Designing a minibinder for 8-oxo-dGTP diphosphatase

The target is 8-oxo-dGTP diphosphatase from Cyanophyceae.

Target sequence: MHKIQGCVIILFNSDNKILLVLRDNKESIPFPNSWNLLGGFIEKGESPEECIRREIREEIEIELGNIKFFQKYTVYDREHYIFWKQINLDLTQVKLNEGQRLAYFSKDELEKYQLAFQCNKILNDFFSLVL

Starting binder: QPDFDLTLEEALEYLEELVEETGDPLLAELYKLFRRGVRAGDAEKAFAIVKEFYHEHVDDATMERQSAVIIALRALRNRIEEERAQ

Backbone model:
């Protein structure tokens, strides 16, 4: 069975707040108007690292530099490579090309939201194992 | 591999086999640190040491090395949670 392959990145600032994007409020997409990690689908011939660099360049026009790998996360027929980087972004200076807006979330704030896809589980693991 | 919920004994065996297969000196160091922690019986201390090892070496870029460290951390976290539930 062919698996759908994607990449996401956990970007967090020096206060350990996670950068998320509010997805567009459109009936035509999954999880409309929901907070999500930045990322996307891996294209043919593209490595997971190339994918996340391309997606971040497209979505917020930033070159990431050095990034770190956390784990590959598999649920059903989907497979996601999860990266992370500590970075302090001034959200008033960041250009957002997809989605409604960016925001930083603390761990406690994340518990109040049903995030898109598997983000709640991914972030709970990240906090417990890495941070 | 990253979703493995191994016991400490299973993780120890997995890491030993991985070191034998690869000959990787960083994985050998991970195995040594993990084994020492398991034998000492202090999962919280072992977790802190292996977490520090992860952050010291995460920039080496090999997914296999990073996945192995996460497997070790997960086994230790699970042991800590089991101990707290008792």
């Amino acid at each position: 069975m062919h698996k759908i392959q994607g990449c996401v990145i956990i970007l967090f600032n020096s206060d350990n707040k996670i950068l998320l994007v509010l997805r567009d409020n459109k009936e035509s997409i999954p999880f409309p108007n929901s907070w999500n990690l930045l990322g996307g689908f891996i294209e043919k011939g593209e490595s997971p690292e190339e994918c996340i660099r391309r997606e971040i360049r497209e979505e917020i026009e930033i070159e990431l530099g050095n990034i770190k790998f956390f784990q590959k996360y598999t649920v059903y027929d989907r497979e996601h490579y999860i990266f992370w980087k500590q970075i302090n972004l001034d959200l008033t200076q960041v250009k957002l090309n997809e989605g409604q807006r960016l925001a930083y979330f603390s761990k406690d704030e994340l518990e109040k939201y049903q995030l898109a896809f598997q983000c709640n589980k991914i972030l709970n693991d990240f906090f417990s194992l890495v941070l | 591999q990253p979703d493995f919920d191994l016991t400490l004994e299973e993780a120890l065996e997995y890491l030993e086999e991985l070191v034998e297969e690869t000959g990787d000196p960083l994985l050998a160091e991970l195995y040594k640190l993990f084994r020492r922690g398991v034998r000492a019986g202090d999962a919280e201390k072992a977790f802190a040491i292996v977490k520090e090892f992860y952050h010291e070496h995460v920039d080496d870029a090999t997914m296999e090395r990073q996945s192995a460290v996460i497997i070790a951390l997960r086994a230790l976290r699970n042991r800590i949670e089991e101990e707290r539930a008792q």

All structures and binding changes described here are computed predictions, not experimental observations.

1. Problem: Binder L8 makes no lasting target contact, while M63 rests against target P48, F69, Y81 and F83. What do L8P and M63Y do? Solution: The candidate is predicted to bind better and becomes the incumbent. Y63 keeps that packing and adds a hydrogen bond to the target's E49 backbone. Its ring probably suits this aromatic patch, though P8, still out of contact, may contribute indirectly.

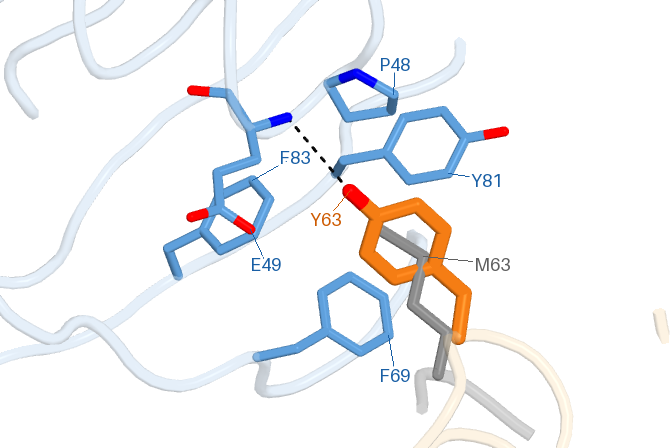
M63Y beside target P48, E49, F69, Y81 and F83, with the old side chain gray, the new one orange and target residues blue. Only one of the repeated predictions is pictured each time, with dashes for its possible hydrogen bonds; the text goes by what most predictions agree on, which may be fewer bonds.

2. Problem: Binder R74 hydrogen-bonds to target Q71, forms a salt bridge with D125 and touches L129. What follows from R74A? Solution: Predicted affinity is about level, so the incumbent stays. A74 retains only L129, while binder Q1, P2 and F4 pick up contacts. Either these compensate or arginine's polar interactions are worth little.

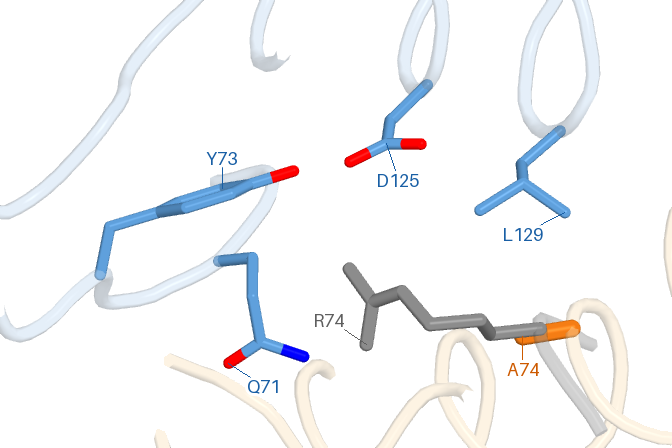
R74A with target Q71, Y73, D125 and L129.

3. Problem: Binder Y54 hydrogen-bonds to target W84 and the F69 backbone, Y63 fills the aromatic patch, and L73 grazes L129. How do Y54R, Y63F and L73Y fare? Solution: The candidate is predicted to bind far worse and is discarded. With no reliable docked structure, the cause is unclear, although both original tyrosine hydroxyls are gone.

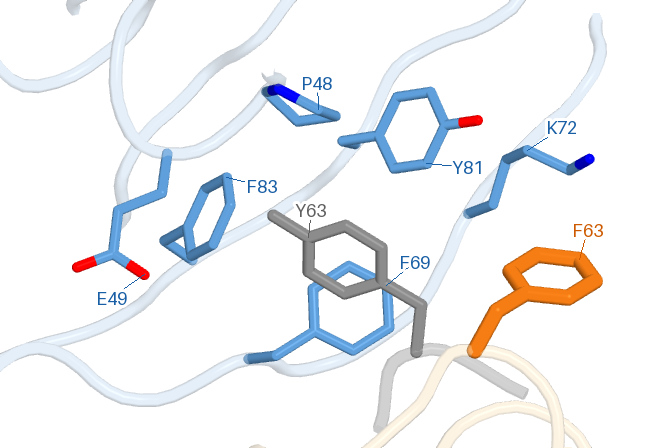
Y63F, overlaid on the incumbent's pose, with target P48, E49, F69, K72, Y81 and F83.

4. Problem: With the same two tyrosines in place, what happens under Y54I and Y63R? Solution: Predicted affinity falls, and the incumbent stands. I54 touches target W84 and bonds to K68 through its backbone, but loses tyrosine's hydrogen bonds. R63 forms a salt bridge with target E49 and leaves F83. The new charge pair apparently cannot make up for the missing rings.

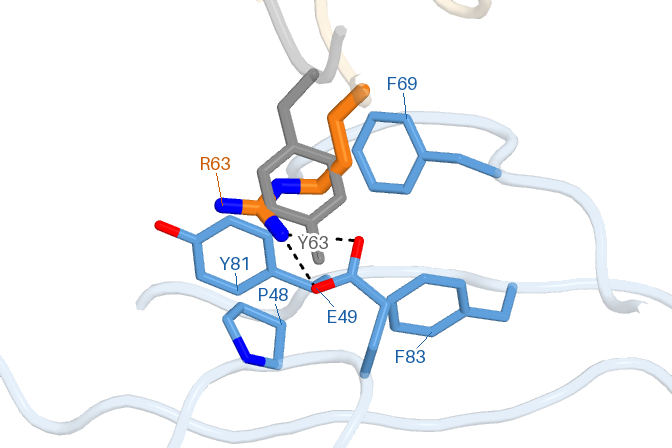
Y63R with target P48, E49, F69, Y81 and F83.

5. Problem: Binder Q66 lies against target F69. What is the effect of Q66A? Solution: The candidate is expected to be a stronger binder and takes over as incumbent. A66 still touches F69, so the contacts do not explain the gain. Alanine may help by favoring the helix and removing a polar group from beside the ring.

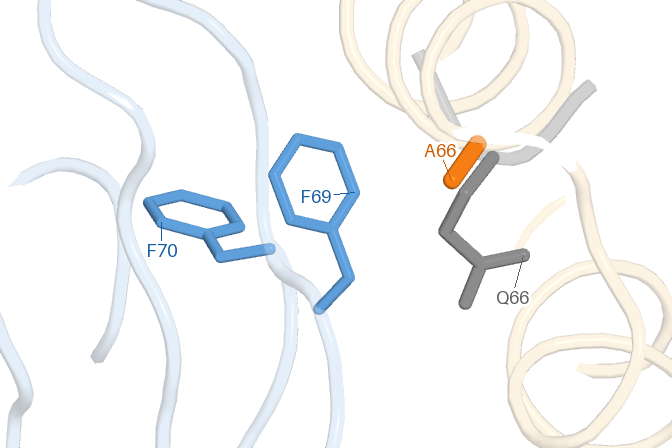
Q66A with target F69 and F70.

6. Problem: Binder F47 presses on target L129, which L73 only brushes. What comes of F47A and L73V? Solution: The candidate comes out far behind in the prediction and is dropped. A47 loses contact, while V73 meets target S128 and L129. Other binder residues close in on L129, and Y63 loses target P48 and E49. Removing the large ring may shift the whole binder.

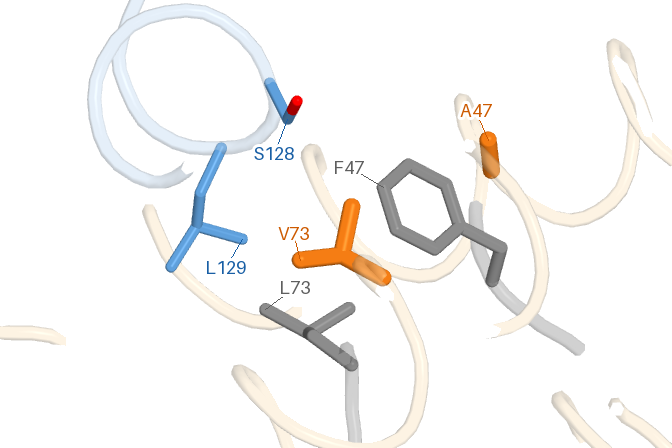
L73V and F47A with target S128 and L129.

7. Problem: Binder Q1 now hydrogen-bonds to the target's K72 backbone, D59 pairs with K68, and Y63 occupies its patch. What do Q1K, D59E and Y63M bring? Solution: The candidate is expected to be a weaker binder and is set aside. K1 makes a backbone bond to target T74. E59 trades the salt bridge for contacts with target N66 and K68, and M63 loses E49 and F83. Any of these could be costly.

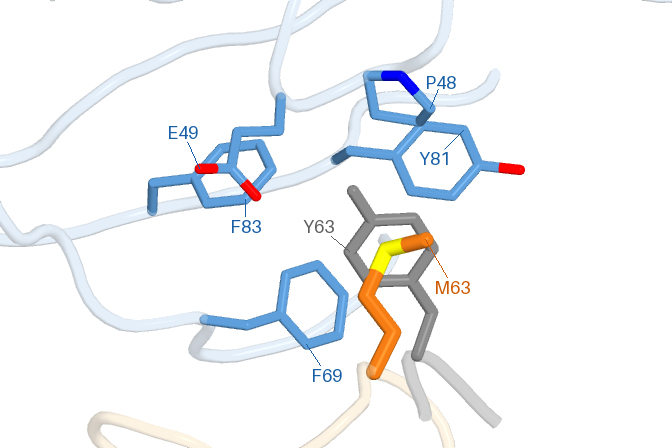
Y63M with target P48, E49, F69, Y81 and F83.

8. Problem: Binder F4 has no stable contact, V58 touches target K68, and R74 meets Q71, D125 and L129. What about F4L, V58I and R74A? Solution: Predicted affinity rises, and this becomes the incumbent. L4 reaches target D125, I58 keeps K68, A74 keeps L129, and binder S67 gains a hydrogen bond to Q71. Since R74A alone was neutral, the other edits or the combination probably supply the gain.

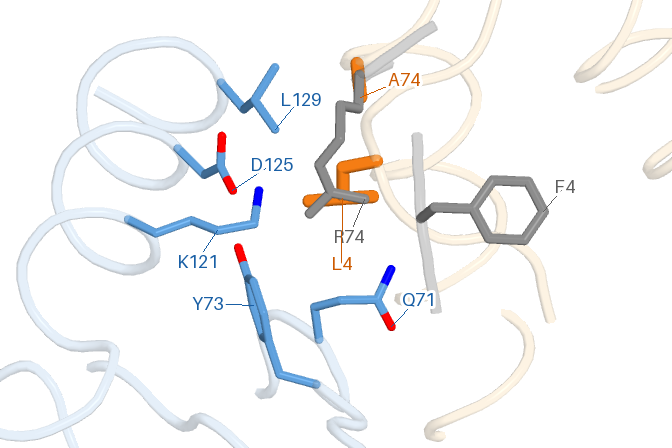
R74A and F4L with target Q71, Y73, K121, D125 and L129.

9. Problem: Binder Q1 hydrogen-bonds to target Q71 and K72, while Y54 and H55 flank W84 and bond to nearby target backbone. How do Q1H, Y54V and H55F perform? Solution: The candidate is predicted to bind much worse and is not kept. None of the new residues holds a contact, and binder D59 loses its salt bridge. Greasy side chains probably cannot replace the mixed packing and hydrogen bonding around W84.

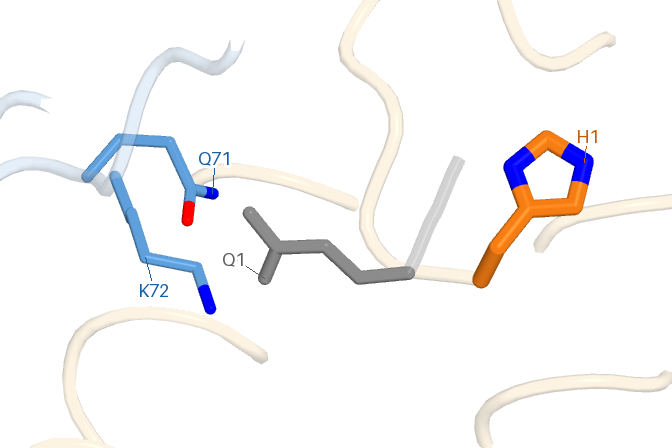
Q1H with target Q71 and K72.

10. Problem: Binder Q1 bonds to target Q71 and K72, Y63 to E49, and I70 sits against F70 and Q71. What results from Q1N, Y63M and I70L? Solution: The candidate comes out behind in the prediction, leaving the incumbent unchanged. N1 and L70 both lose target Q71, and M63 loses P48 and E49. These conservative edits seem to loosen the fit, but their effects cannot be separated.

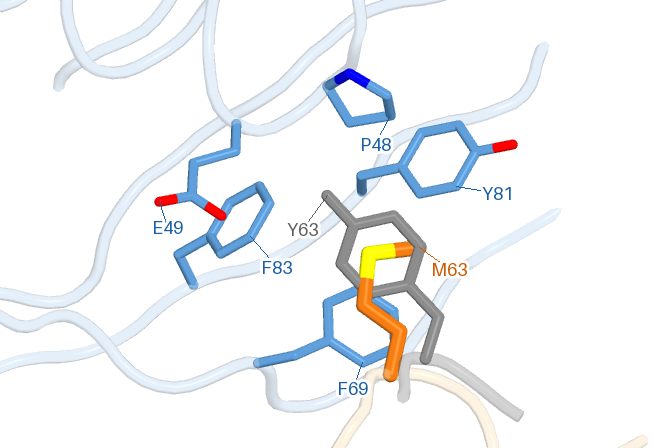
Y63M with target P48, E49, F69, Y81 and F83.

11. Problem: Binder Y54 engages target F69, W84 and V130, whereas binder I71 and L73 only skim target Q71 and L129. What do Y54L, I71F and L73E do? Solution: Predicted affinity falls sharply, and the edits are discarded. No dependable binding pose emerges. Losing Y54 is a plausible cause, but the other edits could disturb the binder's own packing.

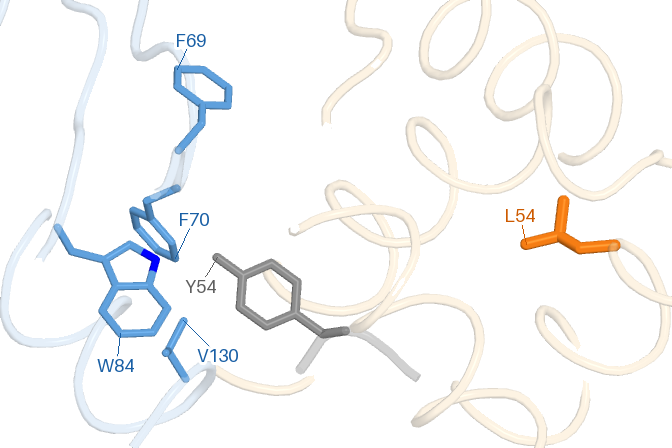
Y54L, overlaid on the incumbent's pose, with target F69, F70, W84 and V130.

12. Problem: Binder L4 touches target D125, and A74 touches L129. How do L4V and A74E fare? Solution: The candidate is expected to be a much weaker binder and is dropped. V4 loses contact. E74 keeps L129 and bonds to target Q71, but binder S67 and Y63 lose hydrogen bonds. Arginine and alanine both serve at position 74, so negative charge near target D125 may be a problem, as may the shorter valine.

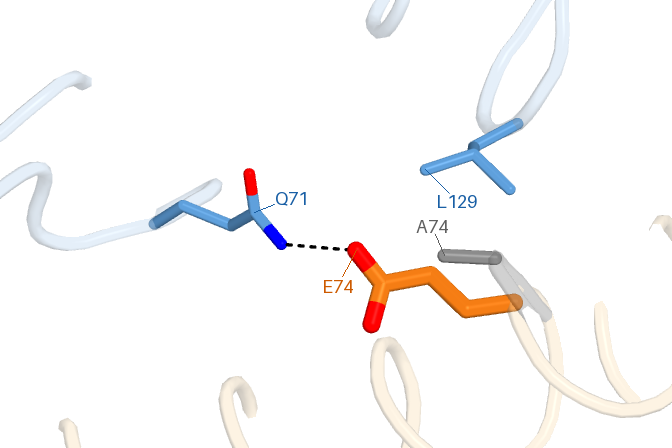
A74E with target Q71 and L129.

13. Problem: Binder Q1 bonds to target Q71 and K72, F47 covers L129, and I70 meets F70 and Q71. What follows from Q1L, F47L and I70L? Solution: The candidate lands far behind in the prediction, so the incumbent remains. L1 scarcely reaches target K72 and L47 loses L129, while L70 keeps its partners. Lost contacts at binder positions 1 and 47 are the likelier causes.

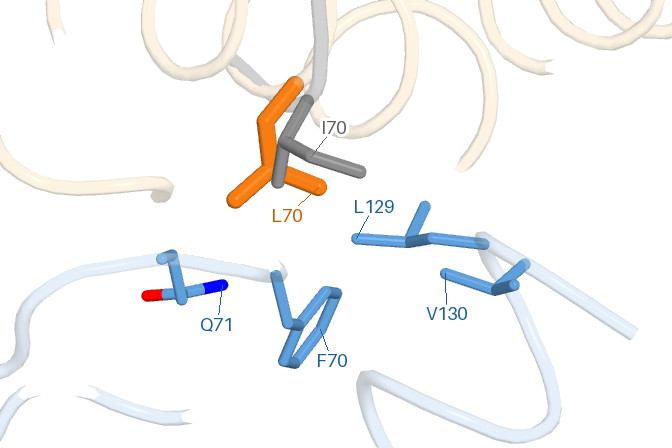
I70L with target F70, Q71, L129 and V130.

14. Problem: Binder I70 rests on target F70 and Q71, and R79 has no persistent contact. What is the effect of I70L and R79Q? Solution: The candidate is predicted to bind worse and is set aside. L70 keeps only F70, Q79 stays out of contact, and binder Y54 and Y63 lose their bonds to target backbone. Isoleucine's shape may seat the helix better, though R79Q could also matter.

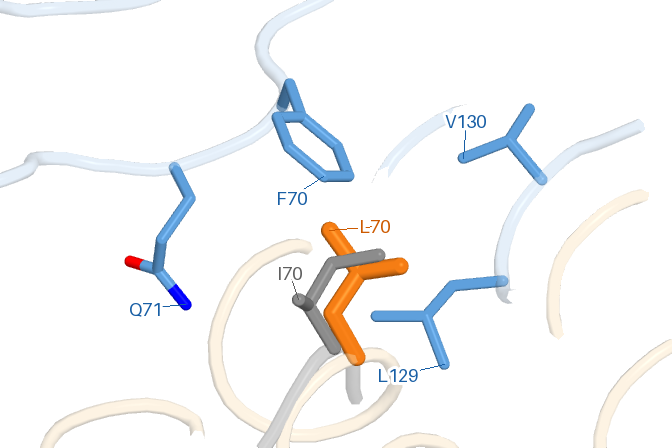
I70L with target F70, Q71, L129 and V130.

15. Problem: Binder Q1 hydrogen-bonds to target Q71 and the K72 backbone. What does Q1M do alone? Solution: Predicted affinity falls, and the incumbent stays. M1 merely leans on K72. Methionine is similar in size but lacks the amide, suggesting that glutamine's hydrogen bonds matter.

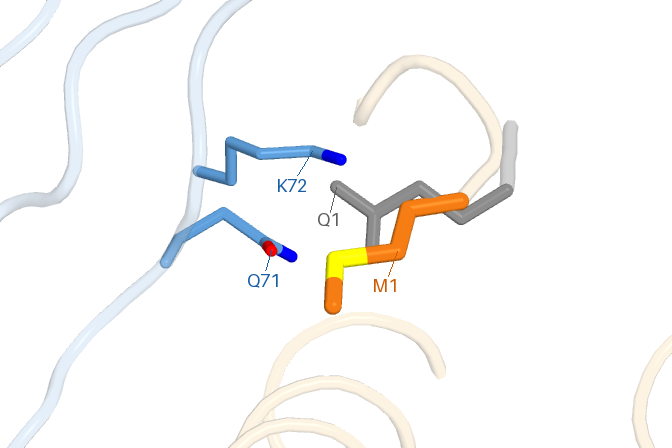
Q1M with target Q71 and K72.

16. Problem: Binder Q1 bonds to target Q71 and K72, while F47 touches L129 firmly and L73 lightly. What comes of Q1F, F47L and L73S? Solution: The candidate is expected to be a far weaker binder and is dropped. No trustworthy complex is predicted, so contacts offer no explanation, though every other candidate replacing Q1 or F47 also trails.

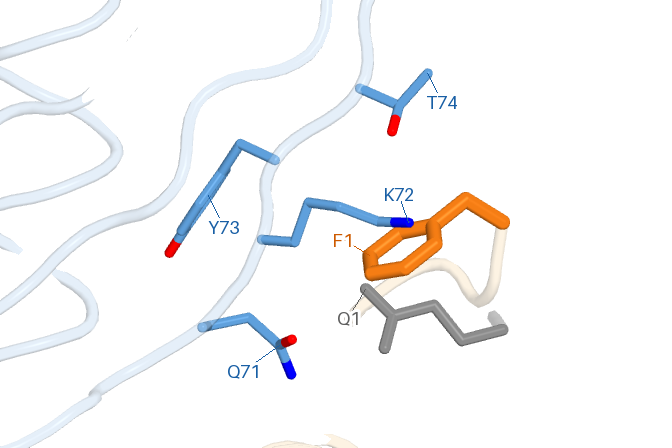
Q1F, overlaid on the incumbent's pose, with target Q71, K72, Y73 and T74.

The best design is candidate 8, carrying F4L, L8P, V58I, M63Y, Q66A and R74A. It is predicted to bind far better than the start, with a confidently modelled interface.

Final binder: QPDLDLTPEEALEYLEELVEETGDPLLAELYKLFRRGVRAGDAEKAFAIVKEFYHEHIDDATYERASAVIIALAALRNRIEEERAQ

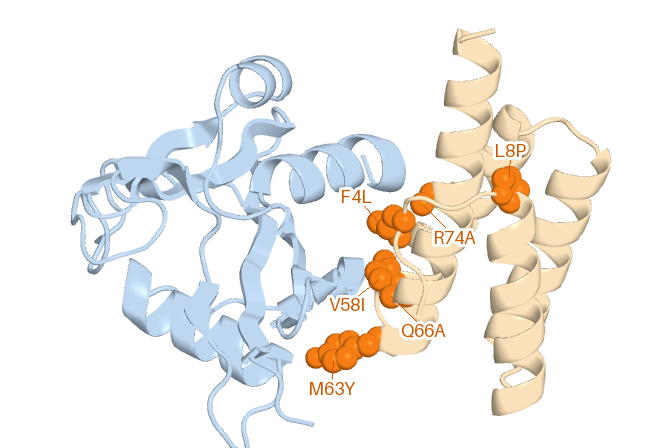
The final complex, with the target pale blue, the binder pale orange and side chains that differ from the start as orange spheres.

The predictions favor tyrosines that both pack and hydrogen-bond: binder Y63 in the patch around target F69, Y81 and F83, and Y54 beside W84, supported by H55. They favor glutamine at binder position 1 for target Q71 and K72, alanine at 66 against F69, and isoleucine at 70 against F70. Around target L129 and D125, the preferred design has aromatic F47, small A74 and aliphatic L4. It also retains binder K51 against the target's C-terminus and salt bridges from binder D59 to target K68 and binder R77 to target D125.

The predictions discourage replacing Q1, F47, Y54, Y63 or I70, or putting an acid at binder position 74. Of these, only Q1 is changed in isolation, so the other warnings rest on combined edits.